# Substitutions in an antibody Fv against the molybdopterin synthase sulfur carrier subunit

The target was the bacterial molybdopterin synthase sulfur carrier subunit.

Target sequence: MRVRVLFFAGLRDLAGKREHEYTLDESSTLLDLHDRIHRDFPAMAGIEKKIRLAVNEEYATLDRPLRDGDTVAMIPPVSGG

Starting Fv, numbered sequentially along each chain: VH: QVQLVQSGAEVKKPGASVKVSCKASGYISDGYSSHWVRQAPGQGLEWMGRITARQGIKKYAPRLQDRVTMTRDTSTSTVYMELSSLRSEDTAVYYCARILFPFEEYWGQGTTVTVSS VL: DVVMTQSPLSLPVTLGQPASISCKSSQSLVNRNGINLLNWFQQRPGQSPRRLIYEVSNRDSGVPDRFSGSGSGTDFTLKISRVEAEDVGVYYCMQSLYYPRTFGQGTRLEIK

This is the structural model for those sequences.
């Protein structure tokens, strides 16, 4: 399956790009994607636990099954501005 | 700078259909979704549905599900909302909104649709 | 559908004074992640709606800090600490947890 990851705000700087596409096994979960992202973009390690994940505009937990064409948003922590 | 420009005002008879367009300028990301919201004269806001840009995944309000169709053309950054079997109660301003969840939300200028015999 | 109930429906306010708008939902707006999906919109006379606040208390870009949101579960509040002339308009709460998304009936803020 193909899924697309969107990076927002400071995560764009840490990833060096606005988005990234993954090809995953058809049985993949959000956890599998999360682990791939943090292997591929290690600069995010310091805030890994504070990043929220959304699948197709819905906040999700790591057990969420993924589907072909899903869009996954990486949402950084909201800090005092 | 993102701007959403909607098609012009329409006057329709009962039983007709209307198709409203909403085009984004200067931004072509396909990570967004487009929502449609209408407002009858002197009334509040009613969410009609949404379509995602990349996959074209649709959700419609159950009340409108059998009359509304949303489509998109990613090559022109344009989305369309078509409402069929028009009734006088469908007279409203129709707004498109584009969302890059959760941080960015942009609204079009609105399209007035008048349904009268 | 989730019913969103606002009060008051009409809110005359003296310039420079605070304003407060209540919004109540017929169902809890807390998702599985513990996030309340309640949003506030402003519609100035003759204009399109504009989101002010998402997820209860997060101000959108360009929204003045005199606007604040609070609440959880089924009870939410929008506050304006000092009303200015440009704040005239109709304010809507909206829940985005359930489909269809639903708005409150609106609160008209006027300067008296």
């Amino acid at each position: 399956m193909r899924v697309r990851v969107l990076f927002f705000a400071g995560l764009r700087d840490l990833a060096g790009k606005r988005e990234h596409e993954y090809t995953l096994d058809e049985s993949s979960t959000l956890l599998d994607l999360h682990d791939r992202i943090h292997r591929d973009f290690p600069a995010m390690a310091g805030i890994e636990k504070k990043i929220r994940l959304a699948v197709n505009e819905e906040y999700a937990t790591l057990d969420r099954p993924l589907r072909d064409g899903d869009t996954v948003a990486m949402i950084p922590p909201v800090s005092g501005g | 700078q993102v701007q959403l420009v909607q098609s012009g005002a329409e006057v329709k008879k009962p039983g007709a259909s209307v198709k409203v367009s909403c085009k984004a300028s200067g931004y072509i990301s396909d990570g967004y979704s487009s929502h449609w919201v209408r407002q009858a004269p002197g009334q509040g806001l009613e969410w009609m549905g949404r379509i995602t840009a990349r996959q074209g995944i649709k959700k419609y309000a159950p009340r409108l599900q059998d009359r509304v169709t949303m489509t998109r053309d990613t090559s022109t950054s344009t989305v369309y909302m078509e409402l069929s079997s028009l009734r006088s109660e469908d007279t409203a301003v129709y707004y498109c909104a584009r969302i890059l969840f959760p941080f960015e939300e942009y609204w079009g200028q609105g399209t007035t649709v008048t349904v009268s015999s | 559908d989730v019913v969103m109930t606002q009060s008051p429906l009409s809110l005359p306010v003296t310039l420079g004074q605070p304003a407060s708008i209540s919004c109540k939902s017929s169902q809890s707006l807390v998702n599985r992640n513990g996030i309340n999906l309640l949003n506030w919109f402003q519609q100035r006379p003759g204009q399109s709606p504009r989101r002010l606040i998402y997820e209860v208390s997060n101000r959108d870009s360009g929204v003045p800090d005199r606007f604040s949101g609070s609440g959880s579960g089924t009870d939410f509040t929008l506050k304006i600490s000092r009303v200015e002339a440009e704040d005239v308009g109709v304010y809507y709460c909206m829940q985005s947890l359930y489909y269809p998304r639903t708005f409150g009936q609106g609160t008209r803020l006027e300067i008296k």

All structures and binding effects were predicted rather than measured, and may be mistaken.

## VH F101W and VL N58S

The predicted affinity of this candidate came out behind that of its parent, the starting Fv. Like phenylalanine, VH W101 lay against target A54, E57, Y59 and I75, while VL position 58 still only grazed target V78. These unchanged contacts did not explain the loss.

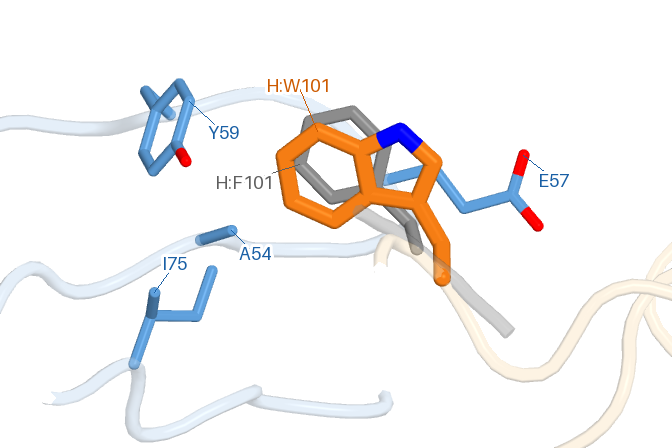
VH F101W beside target A54, E57, Y59 and I75, with the old side chain gray, the new one orange and target residues blue. Each close-up shows one of several predicted models, with close polar atoms joined by dashes; some don't hold up in repeat predictions, and the text doesn't count them.

## VH Q55N, I57E and F101P

Modelled binding was impaired under these substitutions. Proline gave up all the packing of VH F101, VH N55 drew back from target G69, and VH E57 found no stable partner. Loss of the aromatic ring from a largely hydrophobic patch seemed the likeliest cause.

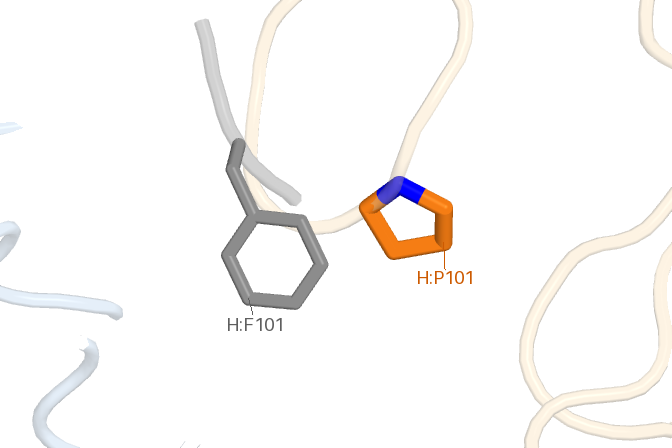
VH F101P, with the parent superimposed on the new pose.

## VH Q55N and L100G

This pair was expected to make binding neither stronger nor weaker. VH N55 hydrogen-bonded to the backbone of target G69, where glutamine had packed. Glycine lost the leucine's contact with target F8, but VH E104 moved against that ring, perhaps compensating. The parent was retained.

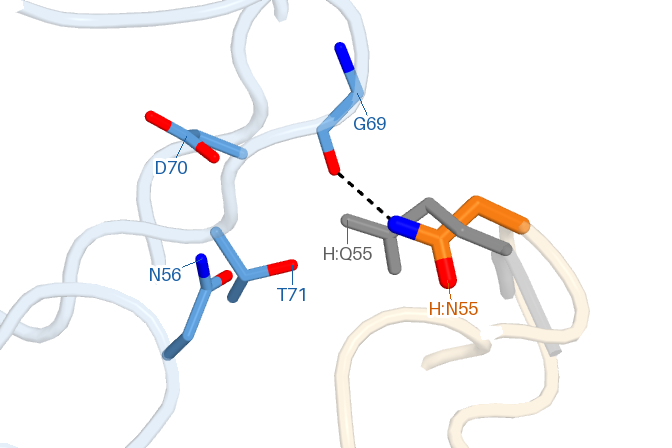
VH Q55N beside target N56, G69, D70 and T71.

## VH G31M with VL N33Y and L37Y

With these substitutions present, the Fv's predicted hold loosened greatly. In the parent, VH G31 had grazed target L6, VL N33 had hydrogen-bonded to the backbone of target A60, and VL L37 had rested on target Y59. The candidate could not be placed reliably, so crowding by the larger side chains remained conjecture.

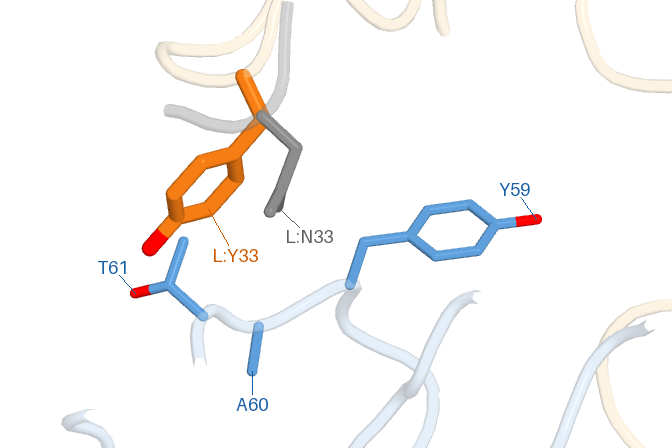
VL N33Y beside target Y59, A60 and T61.

## VH G31F and S33N

In computed affinity, this candidate came out ahead, and it became the parent. Where glycine had scarcely reached target L6, VH F31 in CDR-H1 packed against target L6, R18 and E19, plausibly covering the leucine and the aliphatic stems of the charged residues. VH N33 kept the serine's hydrogen bond to target E57 and added packing. Salt bridges also formed from VH R54 to target E19 and from VH K59 to target E58. Neither substitution could be credited alone.

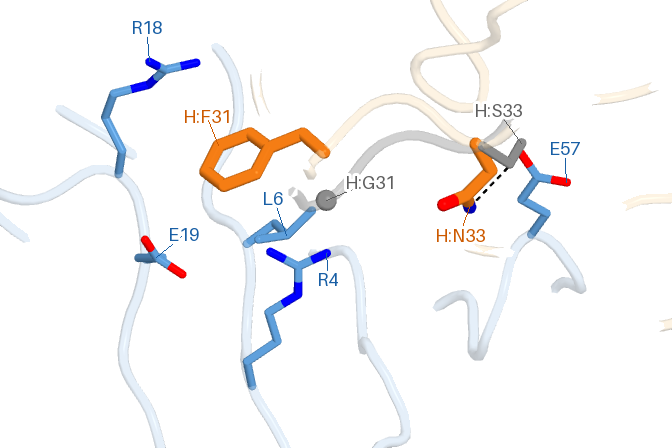
VH G31F and S33N beside target R4, L6, R18, E19 and E57.

## VL N33Q, L37R and Y54V

Predicted binding was severely impaired. VL Q33 traded the backbone hydrogen bond to target A60 for packing on target Y59, and VL R37 brought a charge to the same ring, previously met by leucine. Framework VL V54 lost the tyrosine's faint contact with target V78. VH F101 also left target I75, suggesting a disturbed hydrophobic patch.

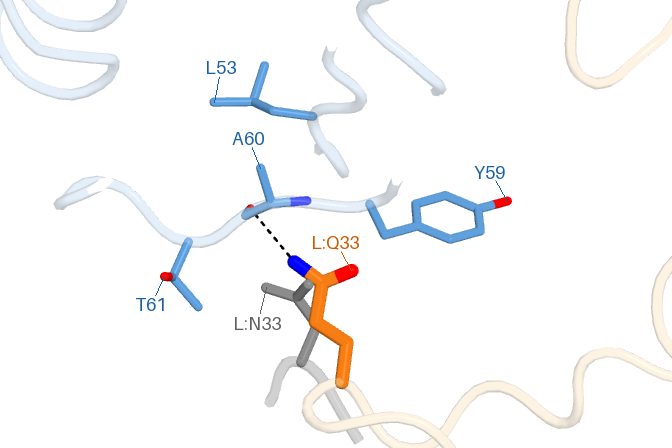
VL N33Q beside target L53, Y59, A60 and T61.

## VH I57L and P102Y with VL R32T

There was reason to expect much weaker binding from this combination. VH Y102 reached beyond the proline's partner, target I75, to V78 and the backbone of P76 and P77, while VH L57 settled against target N56. However, the pose shifted, and the salt bridges from VL R32 to target D63 and VH D30 to target R4 disappeared. The added contacts apparently could not repay these losses.

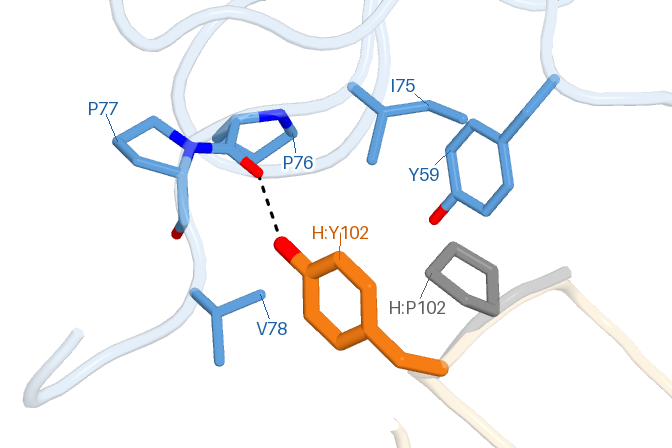
VH P102Y beside target Y59, I75, P76, P77 and V78, with the parent superimposed on the new pose.

## VH D30S and VL R32L

With this pair in place, the modelled hold loosened sharply. Serine lost the aspartate's salt bridge and backbone hydrogen bond to target R4. Leucine lost the arginine's salt bridge to target D63 and hydrogen bond to target T61. Charge pairing probably mattered, although the two sites were not separated.

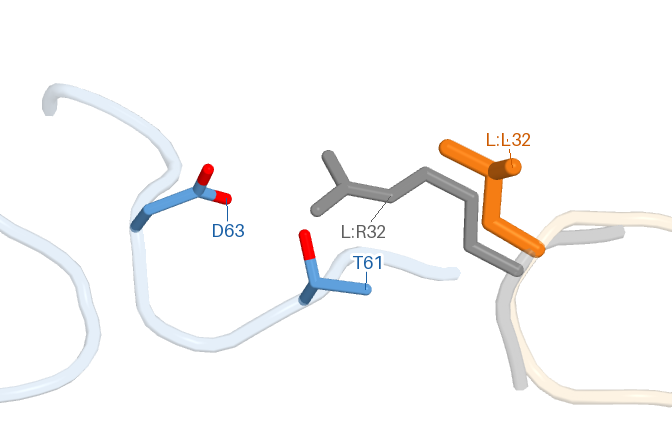
VL R32L beside target T61 and D63.

## VH H35K and VL N33M

The candidate's predicted affinity fell behind the parent's. VH H35 had hydrogen-bonded to target E57, whereas lysine, despite its complementary charge, made no lasting contact. VL M33 packed against target R52, Y59 and A60 but gave up the hydrogen bond to the A60 backbone. Either polar loss could have contributed.

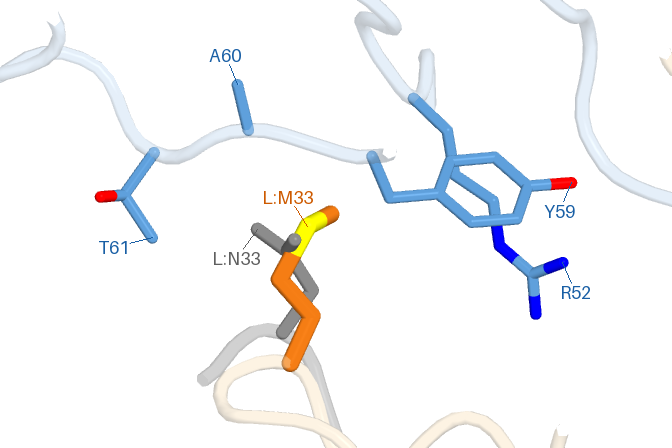
VL N33M beside target R52, Y59, A60 and T61.

## VH I57L and VL R32Y

Computed binding was impaired under this pair. VH position 57 remained marginal. VL Y32 packed against target A60 and T61 and hydrogen-bonded to their backbone, but the salt bridge to target D63 vanished, as did the bond from VL N33 to target A60. A neutral ring seemed a poor replacement for arginine here.

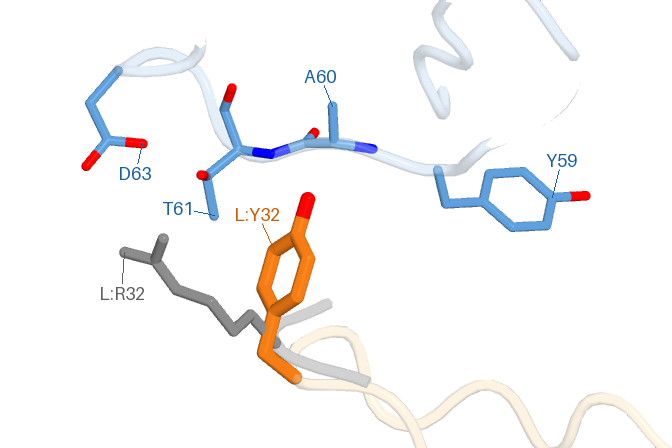
VL R32Y beside target Y59, A60, T61 and D63.

## VH K59N and VL Y99N

These substitutions were expected to weaken binding. Both original residues had engaged target E58, the lysine through a salt bridge and the tyrosine through a hydrogen bond and packing. Neither asparagine kept contact, presumably being too short.

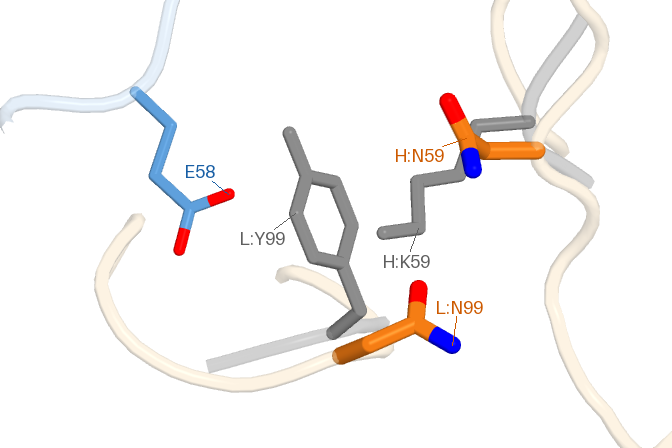
VL Y99N and VH K59N beside target E58.

## VL N33Q and R101K

With both present, the predicted hold tightened, and the pair was carried forward. VL Q33 kept the backbone hydrogen bond to target A60, unlike in the earlier glutamine candidate, and packed against target Y59, A60 and T61. VL K101 lost the arginine's slight contact with target E57, which gained a salt bridge from VH R50. Either change might have outweighed the lost bridge between VH R54 and target E21.

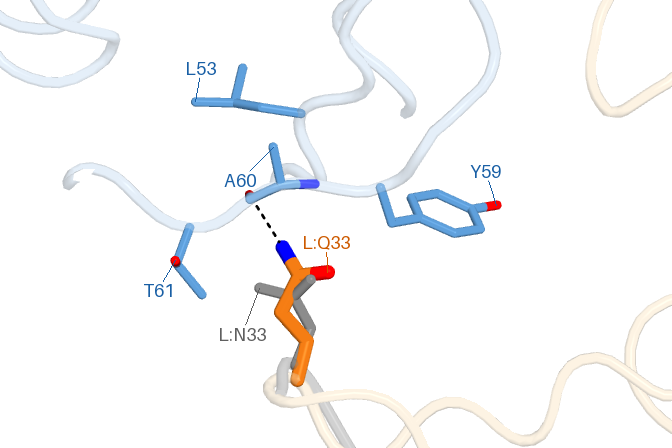
VL N33Q beside target L53, Y59, A60 and T61.

## VH Q55R with VL V30L and Y99W

Set against the parent, this candidate came out ahead in modelled affinity and replaced it. VH R55 in CDR-H2 preserved the packing on target G69 and added a salt bridge to target D68, despite lying near the like-charged target R2. VL position 30 stayed out of contact, and VL W99 lost the tyrosine's interactions with target E58. The new bridge was the most plausible benefit, though it was not isolated.

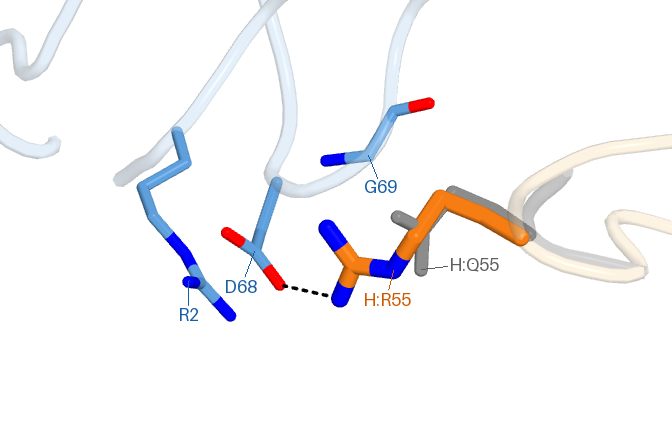
VH Q55R beside target R2, D68 and G69.

## VH D30T, T52I and L100S

Predicted binding was greatly impaired. VH T30 hydrogen-bonded to target R4 but could not form the aspartate's salt bridge. VH I52 packed against target N56, which threonine had only brushed, and VH S100 still met target F8, though with less nonpolar surface than leucine. Lost charge pairing and poorer burial may have combined.

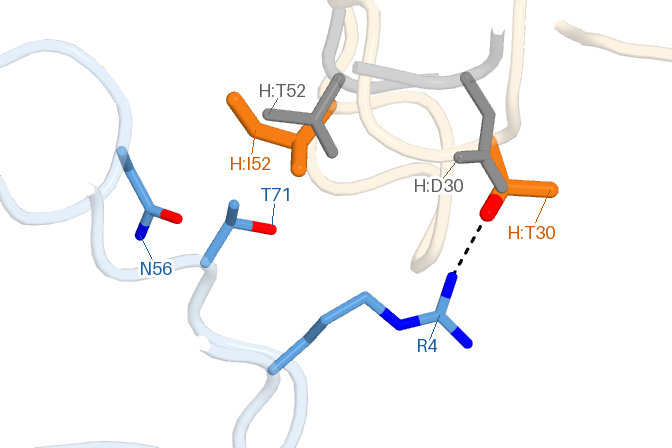
VH D30T and T52I beside target R4, N56 and T71.

## VH T52I and F101V

There was reason to expect far weaker binding from this pair. No dependable pose emerged, leaving the new contacts unknown. Valine was probably unable to span target A54, E57, Y59 and I75 as phenylalanine had, although a contribution from VH T52I could not be excluded.

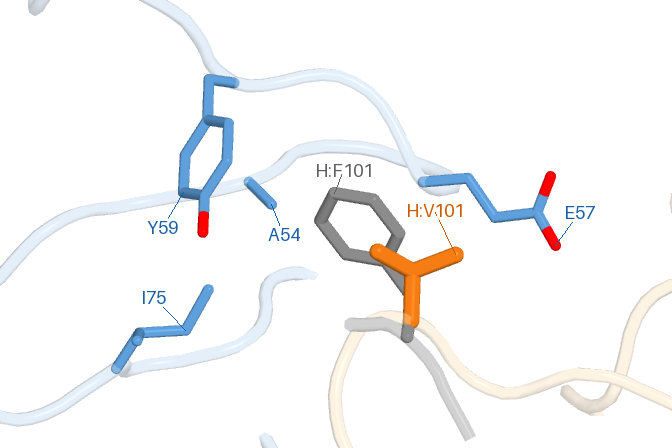
VH F101V beside target A54, E57, Y59 and I75.

## VH D30T, T52I and I57E

With these substitutions, the computed hold loosened. VH T30 disengaged from target R4, VH I52 packed against target N56, and VH E57 exchanged the isoleucine's packing on target G69 for a salt bridge to target R67. That bridge apparently did not offset those lost at VH positions 30, 50 and 54.

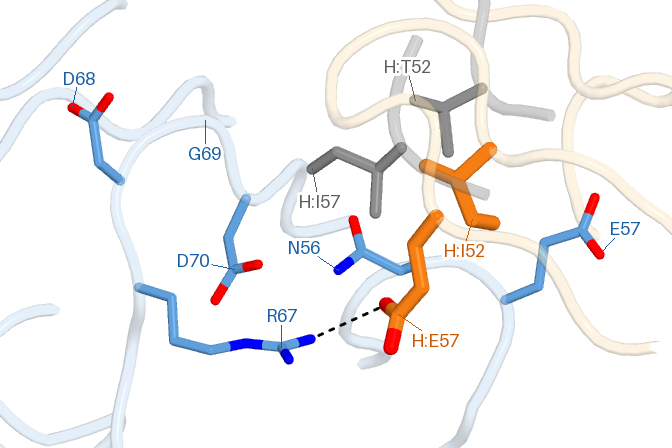
VH I57E and T52I beside target N56, E57, R67, D68, G69 and D70.

## VH D30T and I57E

Predicted affinity came out far behind the parent's. VH E57 again paired with target R67, while the salt bridges to target R4, E57 and E19 were again lost. The preceding candidate differed only by VH T52I and had lost less, suggesting that packing on target N56 helped in this background.

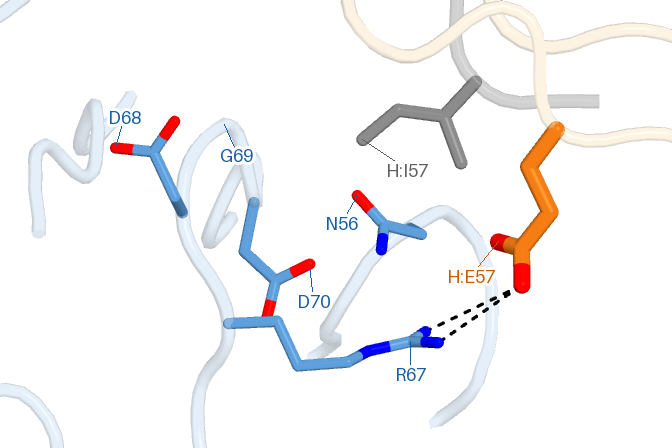
VH I57E beside target N56, R67, D68, G69 and D70.

## The retained substitutions

The best design carried VH G31F, S33N and Q55R with VL V30L, N33Q, Y99W and R101K. It was predicted to bind far better than the starting Fv, with a confidently modelled interface.

Final sequence: VH: QVQLVQSGAEVKKPGASVKVSCKASGYISDFYNSHWVRQAPGQGLEWMGRITARRGIKKYAPRLQDRVTMTRDTSTSTVYMELSSLRSEDTAVYYCARILFPFEEYWGQGTTVTVSS VL: DVVMTQSPLSLPVTLGQPASISCKSSQSLLNRQGINLLNWFQQRPGQSPRRLIYEVSNRDSGVPDRFSGSGSGTDFTLKISRVEAEDVGVYYCMQSLYWPKTFGQGTRLEIK

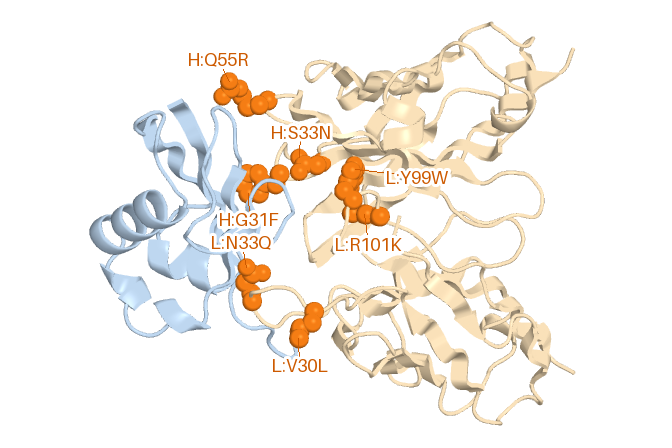
The final complex, with the target pale blue, the Fv pale orange and side chains that differ from the start as orange spheres.

The predictions favored hydrophobic packing on target F8, A54, Y59 and I75, supplied by VH F101, P102 and F103 with VL I35 and L37. They also favored an aromatic residue at VH 31 against target L6, and amides at VH 33 and VL 33, by target E57 and Y59 respectively.

Alongside this packing, they favored complementary charges. Acidic VH D30 and VL E55 met target R4 and R52. Basic VH R50, R54, R55 and K59 met target E57, E19, D68 and E58, respectively, and VL R32 met target D63. VH H35 added a hydrogen bond to target E57.

The changes to avoid were chiefly neutralizing VH D30 or VL R32 and resizing VH F101. Every such candidate lost predicted affinity, even when new contacts appeared, although each also carried other substitutions.